# Reading the interface between a minibinder and a CRM domain protein

Our target was a CRM domain-containing protein from Actinomycetota. Its binding site ran from a helix across strands and neighbouring loops, mixing hydrophobic side chains with charges and exposed backbone.

The target sequence: MSLTGRQIRQLRKIGHHLDPVVIIGKANVGAGTVAQASESLEAHELIKCSVLDTSALTARAAADEVAKSCGAEIVQVIGRRFTLYRRSSRDDIEHIDIS

The starting binder, 82 residues long: MRREVRRLTRLTQRVVDRPARTEEEYERAIRRLERLIERVRRLLRESGRPNPIAENVLDNAEEALEIAERRLRRFLEEEANQ

Backbone model:
Amino acid sequence: MSLTGRQIRQLRKIGHHLDPVVIIGKANVGAGTVAQASESLEAHELIKCSVLDTSALTARAAADEVAKSCGAEIVQVIGRRFTLYRRSSRDDIEHIDIS
Amino acid sequence: MRREVRRLTRLTQRVVDRPARTEEEYERAIRRLERLIERVRRLLRESGRPNPIAENVLDNAEEALEIAERRLRRFLEEEANQ
């Protein structure tokens, strides 16, 4: 199920203060990138990623690749950063309320 | 190891985003990157198994180290011209 416009706006507000936890450099998007993003999404549900100038990818292209590989939704792409959302399967965390 | 990998990611991002303002700040950042990179490499060797996340983080940290070293060289050139 894809996110509604209201849900995206809510997630953008929550994510405004996040520091990037995944960095994409000259190796672009590889298995390590996807593994890091997936692990971070499972722990936090909303993560920010940063794309260095050394990457051949635009932030949009990087966001598309990581989101597809992780089964995540793109919340925002601004500058060289993007924000992803994926509901965690864990029951022992406080889920983000997007209802 | 996860704690050290997270610390290295944060340091990498900070170094890239925030050029230092003095020679001493550049040198400190370079030393911190070098030490943390070595610690993560040691942990990876000691684990004896592949860790794609740690490897990805190390690659990005090496790039940040190169960036910091270039910035320091440029800073010293500009300082010499003042």
């Amino acid at each position: 199920m894809s996110l509604t416009g209201r849900q995206i706006r809510q997630l953008r507000k929550i994510g405004h203060h996040l520091d990037p936890v995944v960095i994409i450099g000259k190796a672009n998007v590889g298995a390590g990138t996807v593994a890091q993003a997936s692990e971070s999404l499972e722990a936090h549900e909303l993560i920010k990623c940063s794309v260095l100038d050394t990457s051949a990818l635009t932030a949009r292209a990087a966001a598309d690749e990581v989101a597809k590989s992780c089964g995540a939704e793109i919340v925002q792409v601004i500058g060289r950063r993007f924000t992803l959302y994926r509901r965690s399967s864990r029951d022992d965390i406080e889920h983000i309320d997007i209802s | 190891m996860r704690r050290e990998v997270r610390r290295l990611t944060r340091l990498t991002q900070r170094v890239v985003d925030r050029p230092a303002r003095t020679e001493e700040e550049y040198e400190r950042a370079i030393r911190r990157l070098e030490r943390l990179i070595e610690r993560v490499r040691r942990l990876l060797r000691e684990s004896g198994r592949p860790n794609p996340i740690a490897e990805n983080v190390l690659d990005n940290a090496e790039e940040a180290l190169e960036i910091a070293e270039r910035r320091l060289r440029r800073f010293l050139e500009e300082e010499a011209n003042q």

Every structure and outcome here was computed, and no affinity was measured.

The binder's first helix lay against target P20, V21, I23 and L52, while its third stretched from target Q36 and E39 to K26 and T54. Each variant was built on, and compared with, the best sequence so far, which we will call the working design.

## N60→E

The sequence containing N60→E was predicted to bind far more loosely. In helix 3, binder N60 had rested on target I23 and hydrogen-bonded to the backbone of I23 and G25. With glutamate, no reliable complex emerged. Its carboxylate cannot donate hydrogen bonds as an amide does, which may explain the loss. We kept N60.

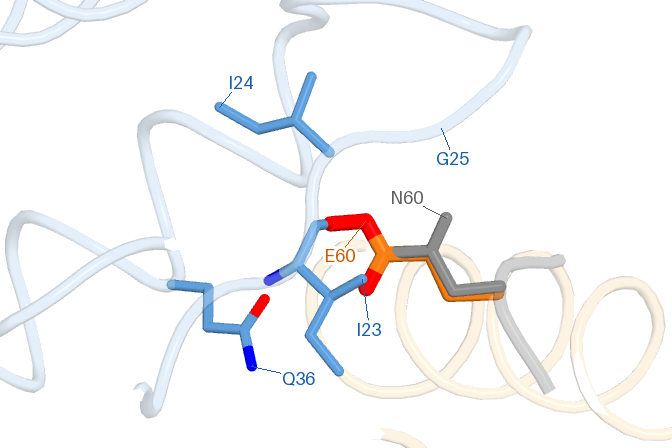
Binder N60→E, with the old side chain gray, the new one orange, and target I23, I24, G25 and Q36 blue. Only one of the repeated predictions is pictured each time, with dashes for its possible hydrogen bonds; some don't hold up in repeat predictions, and the text doesn't count them.

## Q13→M + V16→N + E63→D

Relative to the working design, Q13→M + V16→N + E63→D left the predicted association about the same and was not adopted. Binder M13 traded a hydrogen bond to target S50 for packing on I23 and S50, and binder N16 still met target L52. The shorter D63 lost target G25 but kept its hydrogen bonds to the K26 backbone and T54. Both it and binder E66 formed salt bridges with target K26, so gains and losses may have balanced.

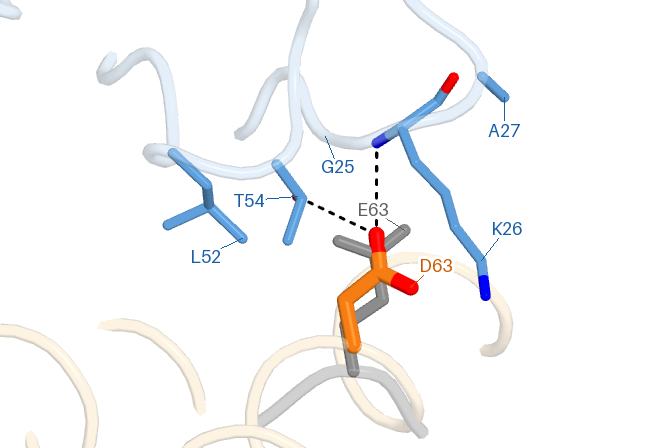
Binder E63→D beside target G25, K26 and T54.

## I53→T + N56→D + E63→W

The I53→T + N56→D + E63→W variant was expected to bind far less tightly, and we dropped it. Binder I53 and N56 had held the target helix around Q36, while binder E63 had held target K26 and T54. The variant could not be placed confidently. Both ends of this binding face had changed, so we could not single out a culprit.

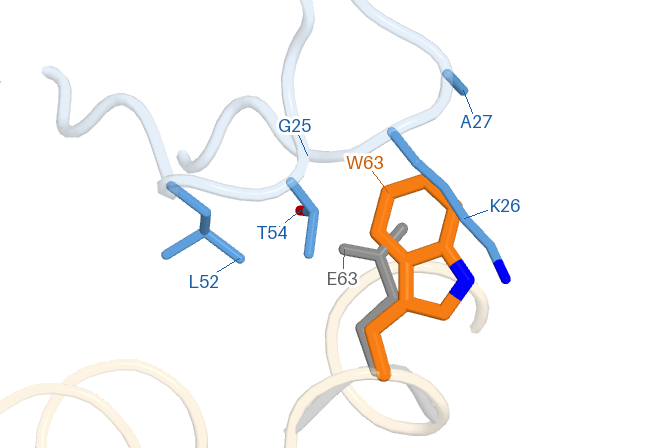
Binder E63→W, laid onto the earlier design's pose, near target G25, K26 and T54.

## E69→K

Once E69→K was introduced, the modelled interaction strengthened, and this became the working design. Neither side chain at this helix 3 position touched the target consistently, so contacts did not explain the gain. Reversing the charge might have altered longer-range electrostatics or the helix's stability.

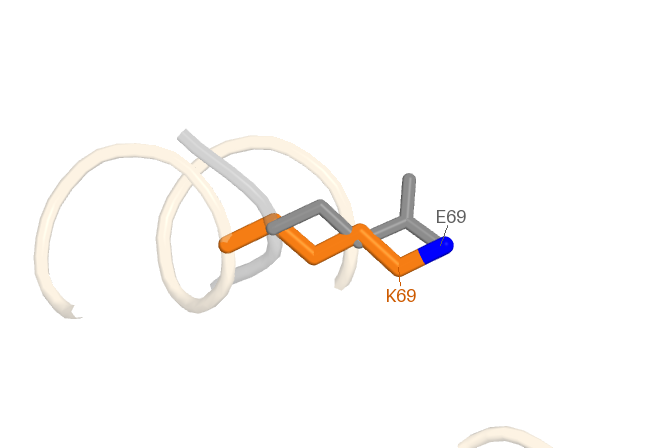
Binder E69→K, with no target residue close enough to draw.

## Q13→K + V16→F

The sequence containing Q13→K + V16→F bound more loosely in the prediction and was set aside. In helix 1, binder K13 gained a salt bridge to target D19, but gave up glutamine's contact with target I23 and hydrogen bond to S50. Binder F16 met target L52, as valine had. The lost contacts, the aromatic bulk, or both could have outweighed the new charge pair.

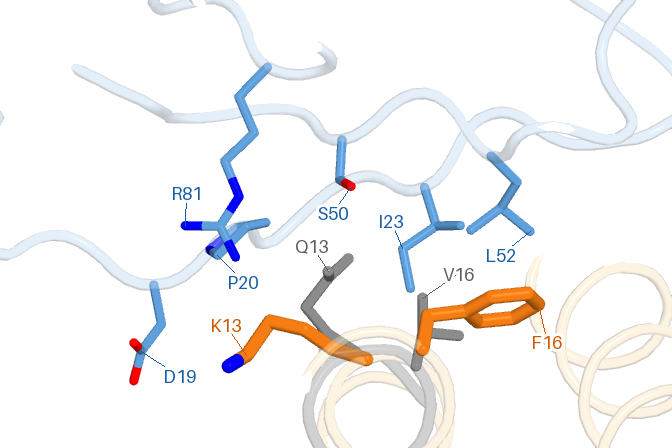
Binder Q13→K + V16→F among target D19, P20, I23, S50 and L52.

## T22→S

Compared with the working design, T22→S did not appreciably alter the computed association. This binder loop residue had no lasting target contact before or after, consistent with its methyl group mattering little. T22 stayed.

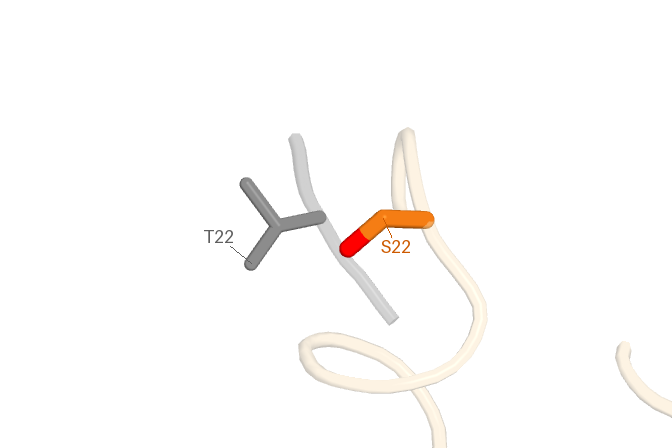
Binder T22→S, with no target residue near enough to show.

## Q13→L + L65→V

The Q13→L + L65→V variant was predicted to bind more tightly, and both mutations were carried forward. Binder L13 lost the hydrogen bond to target S50 but kept the packing against P20 and I23, nonpolar neighbours that plausibly suited leucine. Binder position 65, in helix 3, made no steady target contact either way, though we could not exclude an indirect contribution.

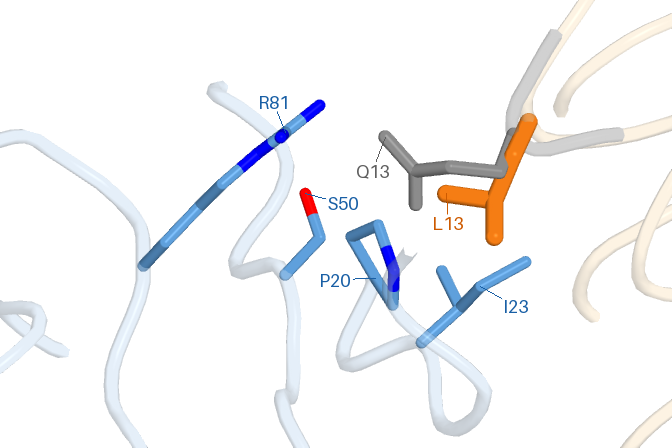
Binder Q13→L beside target P20, I23 and S50.

## R2→K + T9→I

With R2→K + T9→I in place, the modelled interaction persisted essentially unaltered, so the working design stood. Binder K2 only grazed target E39, where arginine had made a salt bridge. Farther along helix 1, I9 reached target I23 as well as V21. Added hydrophobic packing may have offset the lost bridge, or neither mattered much.

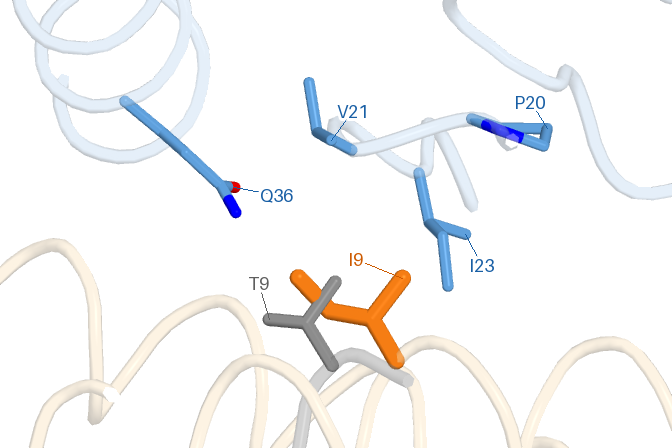
Binder T9→I near target V21, I23 and Q36.

## E4→D + T9→L

The sequence containing E4→D + T9→L was computed to bind more loosely and was not kept. Binder position 4 had no regular target partner. Like isoleucine, L9 reached target V21 and I23, but now binder N60 lost its hydrogen bond to the I23 backbone. Leucine's shape may have disturbed that fit, although aspartate could also have destabilized helix 1.

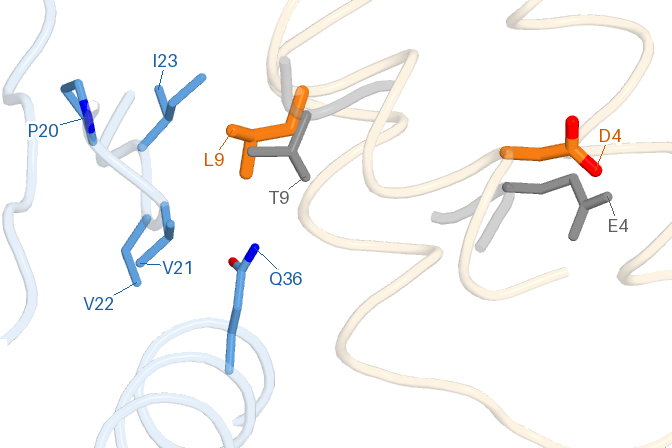
Binder E4→D + T9→L with target P20, V21, I23 and Q36.

## I53→Y + N56→T + E63→S

Relative to the working design, I53→Y + N56→T + E63→S greatly weakened the predicted association, and we discarded it. Binder Y53 still lay on target A35 and Q36 and hydrogen-bonded to E39. However, binder T56 lacked asparagine's hydrogen bonds to target T33 and Q36, and binder S63 lacked glutamate's to target K26 and T54. These shorter side chains, though polar, probably could not reach.

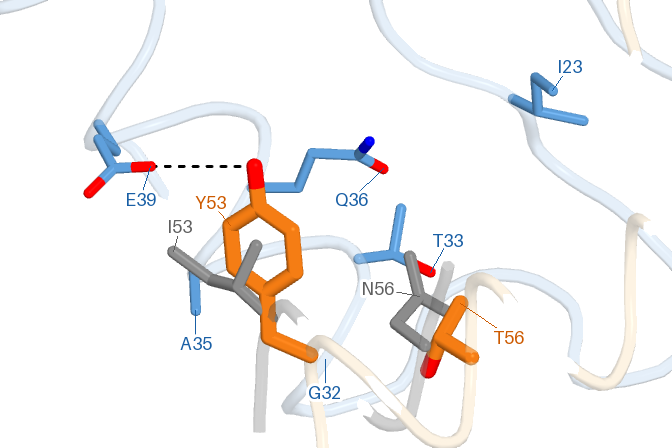
Binder I53→Y + N56→T against target G32, T33, A35, Q36 and E39.

## T22→S, revisited

The T22→S variant, now built on the design carrying L13 and V65, was expected to bind about as well as its parent. The loop position again formed no stable target contact, and threonine remained.

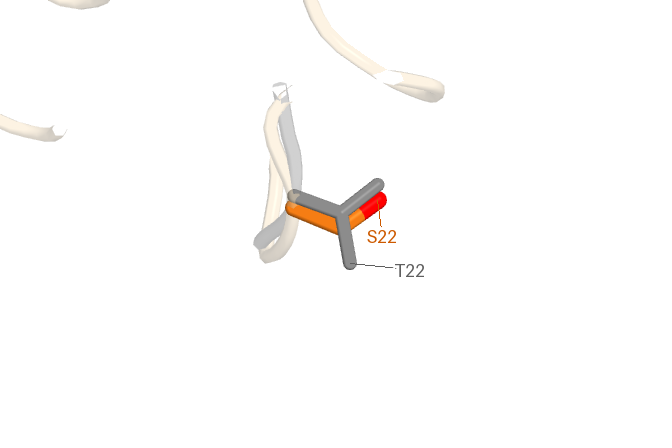
Binder T22→S, without any target residue in drawing range.

## T12→I + V16→A + R35→E

Once T12→I + V16→A + R35→E was introduced, the modelled interaction weakened sharply, and we kept none of it. Binder I12 scarcely met target I23, where threonine had packed, and binder A16 lost target L52. Position 35, in binder helix 2, had no steady target contact in either form. New hydrogen bonds from binder R6 to target H44 and binder T9 to target Q36 did not compensate. Poorer helix 1 packing was a plausible cause, though the charge reversal could have contributed.

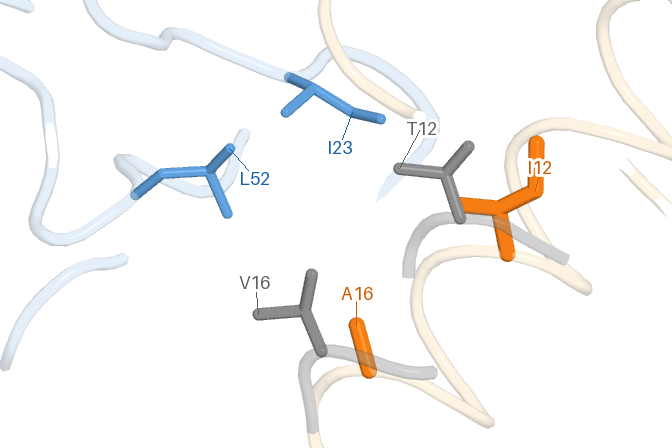
Binder T12→I + V16→A beside target I23 and L52.

## L13→V + E63→A

The sequence containing L13→V + E63→A was predicted to bind much more loosely and was dropped. Binder V13 retained contact with target P20 and I23. Binder A63, however, lost the packing on target G25 and K26 and the hydrogen bonds to the K26 backbone and T54. That pointed toward position 63, without isolating it.

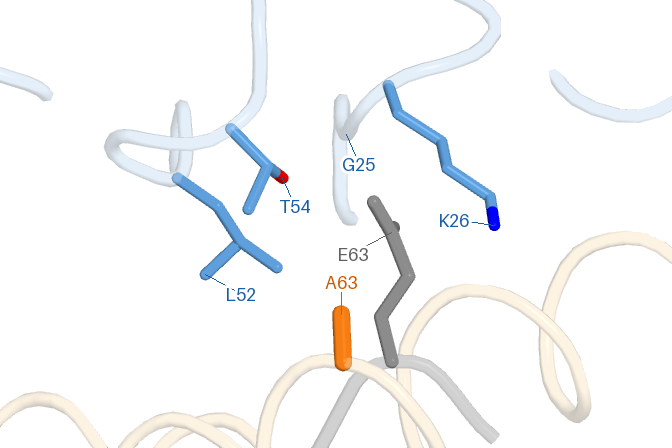
Binder E63→A near target G25, K26, L52 and T54.

## I53→T + N56→H + V57→K

Against the working design, I53→T + N56→H + V57→K greatly weakened the computed association and was set aside. Binder T53 gave up most of isoleucine's hold on target A35, Q36 and E39. Binder H56 touched target Q36 without asparagine's hydrogen bonds, and the salt bridge from binder R2 to target E39 disappeared. Binder K57 gained a hydrogen bond to the target V21 backbone, but this and other new contacts apparently could not replace the grip on the target helix.

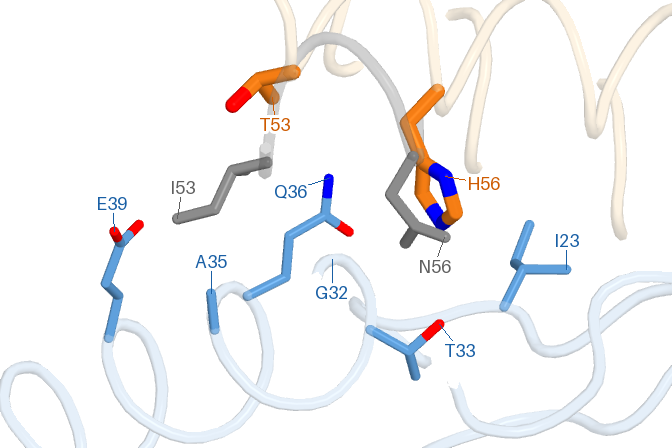
Binder I53→T + N56→H facing target G32, T33, A35, Q36 and E39.

## V5→A + L58→I + A64→G

The V5→A + L58→I + A64→G variant was expected to bind more tightly and became the working design. None of these positions, in binder helices 1 and 3, touched the target consistently before or after. Elsewhere, binder E66 gained a salt bridge with target K26. The helices may have settled differently, but no individual mutation could take the credit.

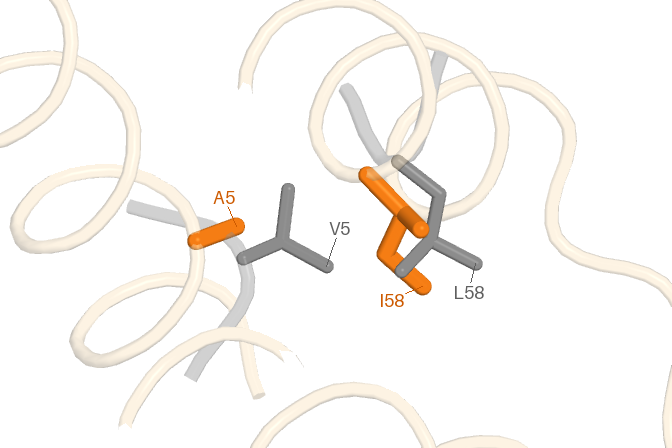
Binder V5→A + L58→I, with no target residue close enough to appear.

## V57→L

With V57→L introduced, the predicted interaction became far weaker, so valine stayed. Binder V57 had only brushed target Q36, whereas leucine pressed against it. Meanwhile, binder N56 lost its hydrogen bond to that same glutamine, and binder E63 lost packing on target T54. The larger side chain may have crowded a useful polar contact.

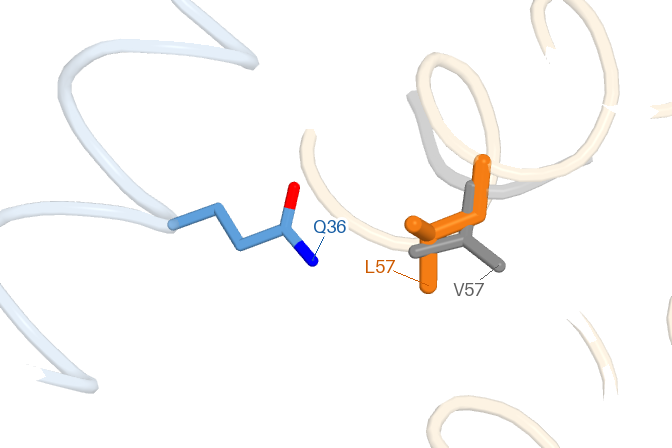
Binder V57→L next to target Q36.

## V16→Y

The sequence containing V16→Y was modelled as binding more loosely and was not retained. Tyrosine lay against target L52, which binder V16 by now hardly reached, yet binder E63 lost contact with target G25. We saw that same loss in the variant containing F16, suggesting that a ring here disturbed the neighbouring fit of helix 3.

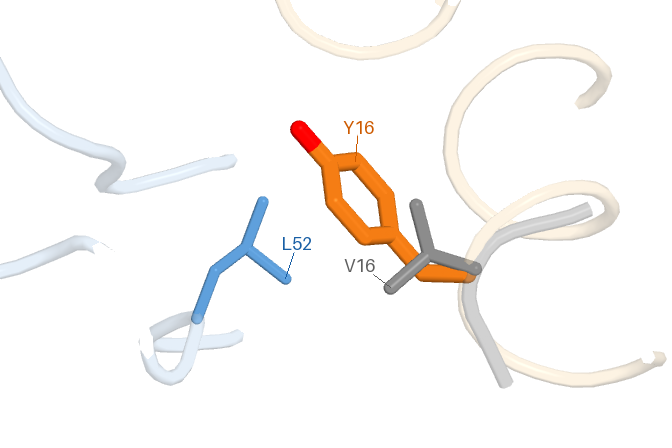
Binder V16→Y next to target L52.

## N56→L

Relative to the working design, N56→L weakened the predicted association, and we kept asparagine. Leucine rested on target G32 and T33 but could not hydrogen-bond to Q36. Binder I53 also lost target E39, binder E63 lost packing on target T54, and binder E66 lost its bridge to target K26. Similar size apparently could not substitute for the amide.

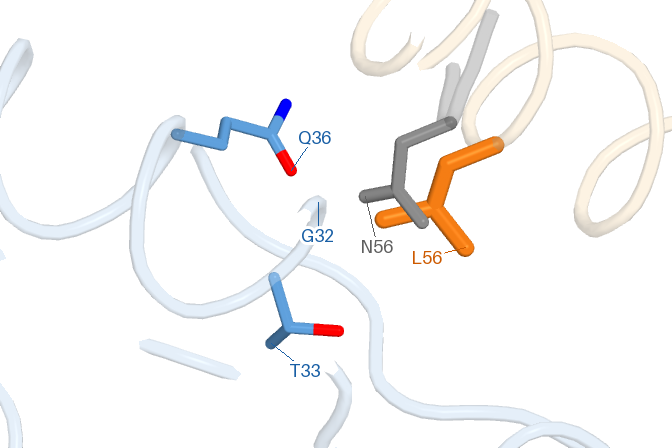
Binder N56→L beside target G32, T33 and Q36.

## The resulting design and the target's preferences

The best design overall carried V5→A + Q13→L + L58→I + A64→G + L65→V + E69→K. It ranked far above the start in predicted binding, with a confidently modelled interface.

Its sequence: MRREARRLTRLTLRVVDRPARTEEEYERAIRRLERLIERVRRLLRESGRPNPIAENVIDNAEEGVEIAKRRLRRFLEEEANQ

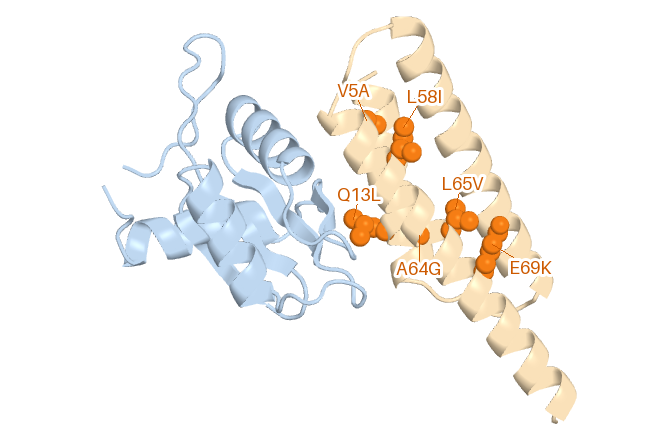
The whole final complex, with the target pale blue, the binder pale orange, and side chains that differ from the start as orange spheres.

So what did this target want? Along binder helix 3, the predictions favored hydrophobic I53 against the target helix, an amide at 56 for target Q36, and another at 60 for the target I23 backbone. They favored a carboxylate at binder 63 for target K26 and T54, with aspartate tolerated in one combination, and binder E66 and I67 alongside. The evidence for 56 and 60 included single mutations, whereas that for 53 and 63 came only from combinations.

Along helix 1, they favored modestly sized side chains, with binder T9, T12 and L13 covering target P20, V21 and I23. Salt bridges flanked this patch, from binder R2 to target E39 and binder D17 to target R81. Positions outside the interface mattered too, most clearly lysine at binder 69.

The predictions argued against glutamate at binder 60, leucine at 56 or 57, aromatic rings at 16 and, less certainly, losing the carboxylate at 63. Extra packing was a poor trade when it came at the cost of helix 3's hydrogen bonds.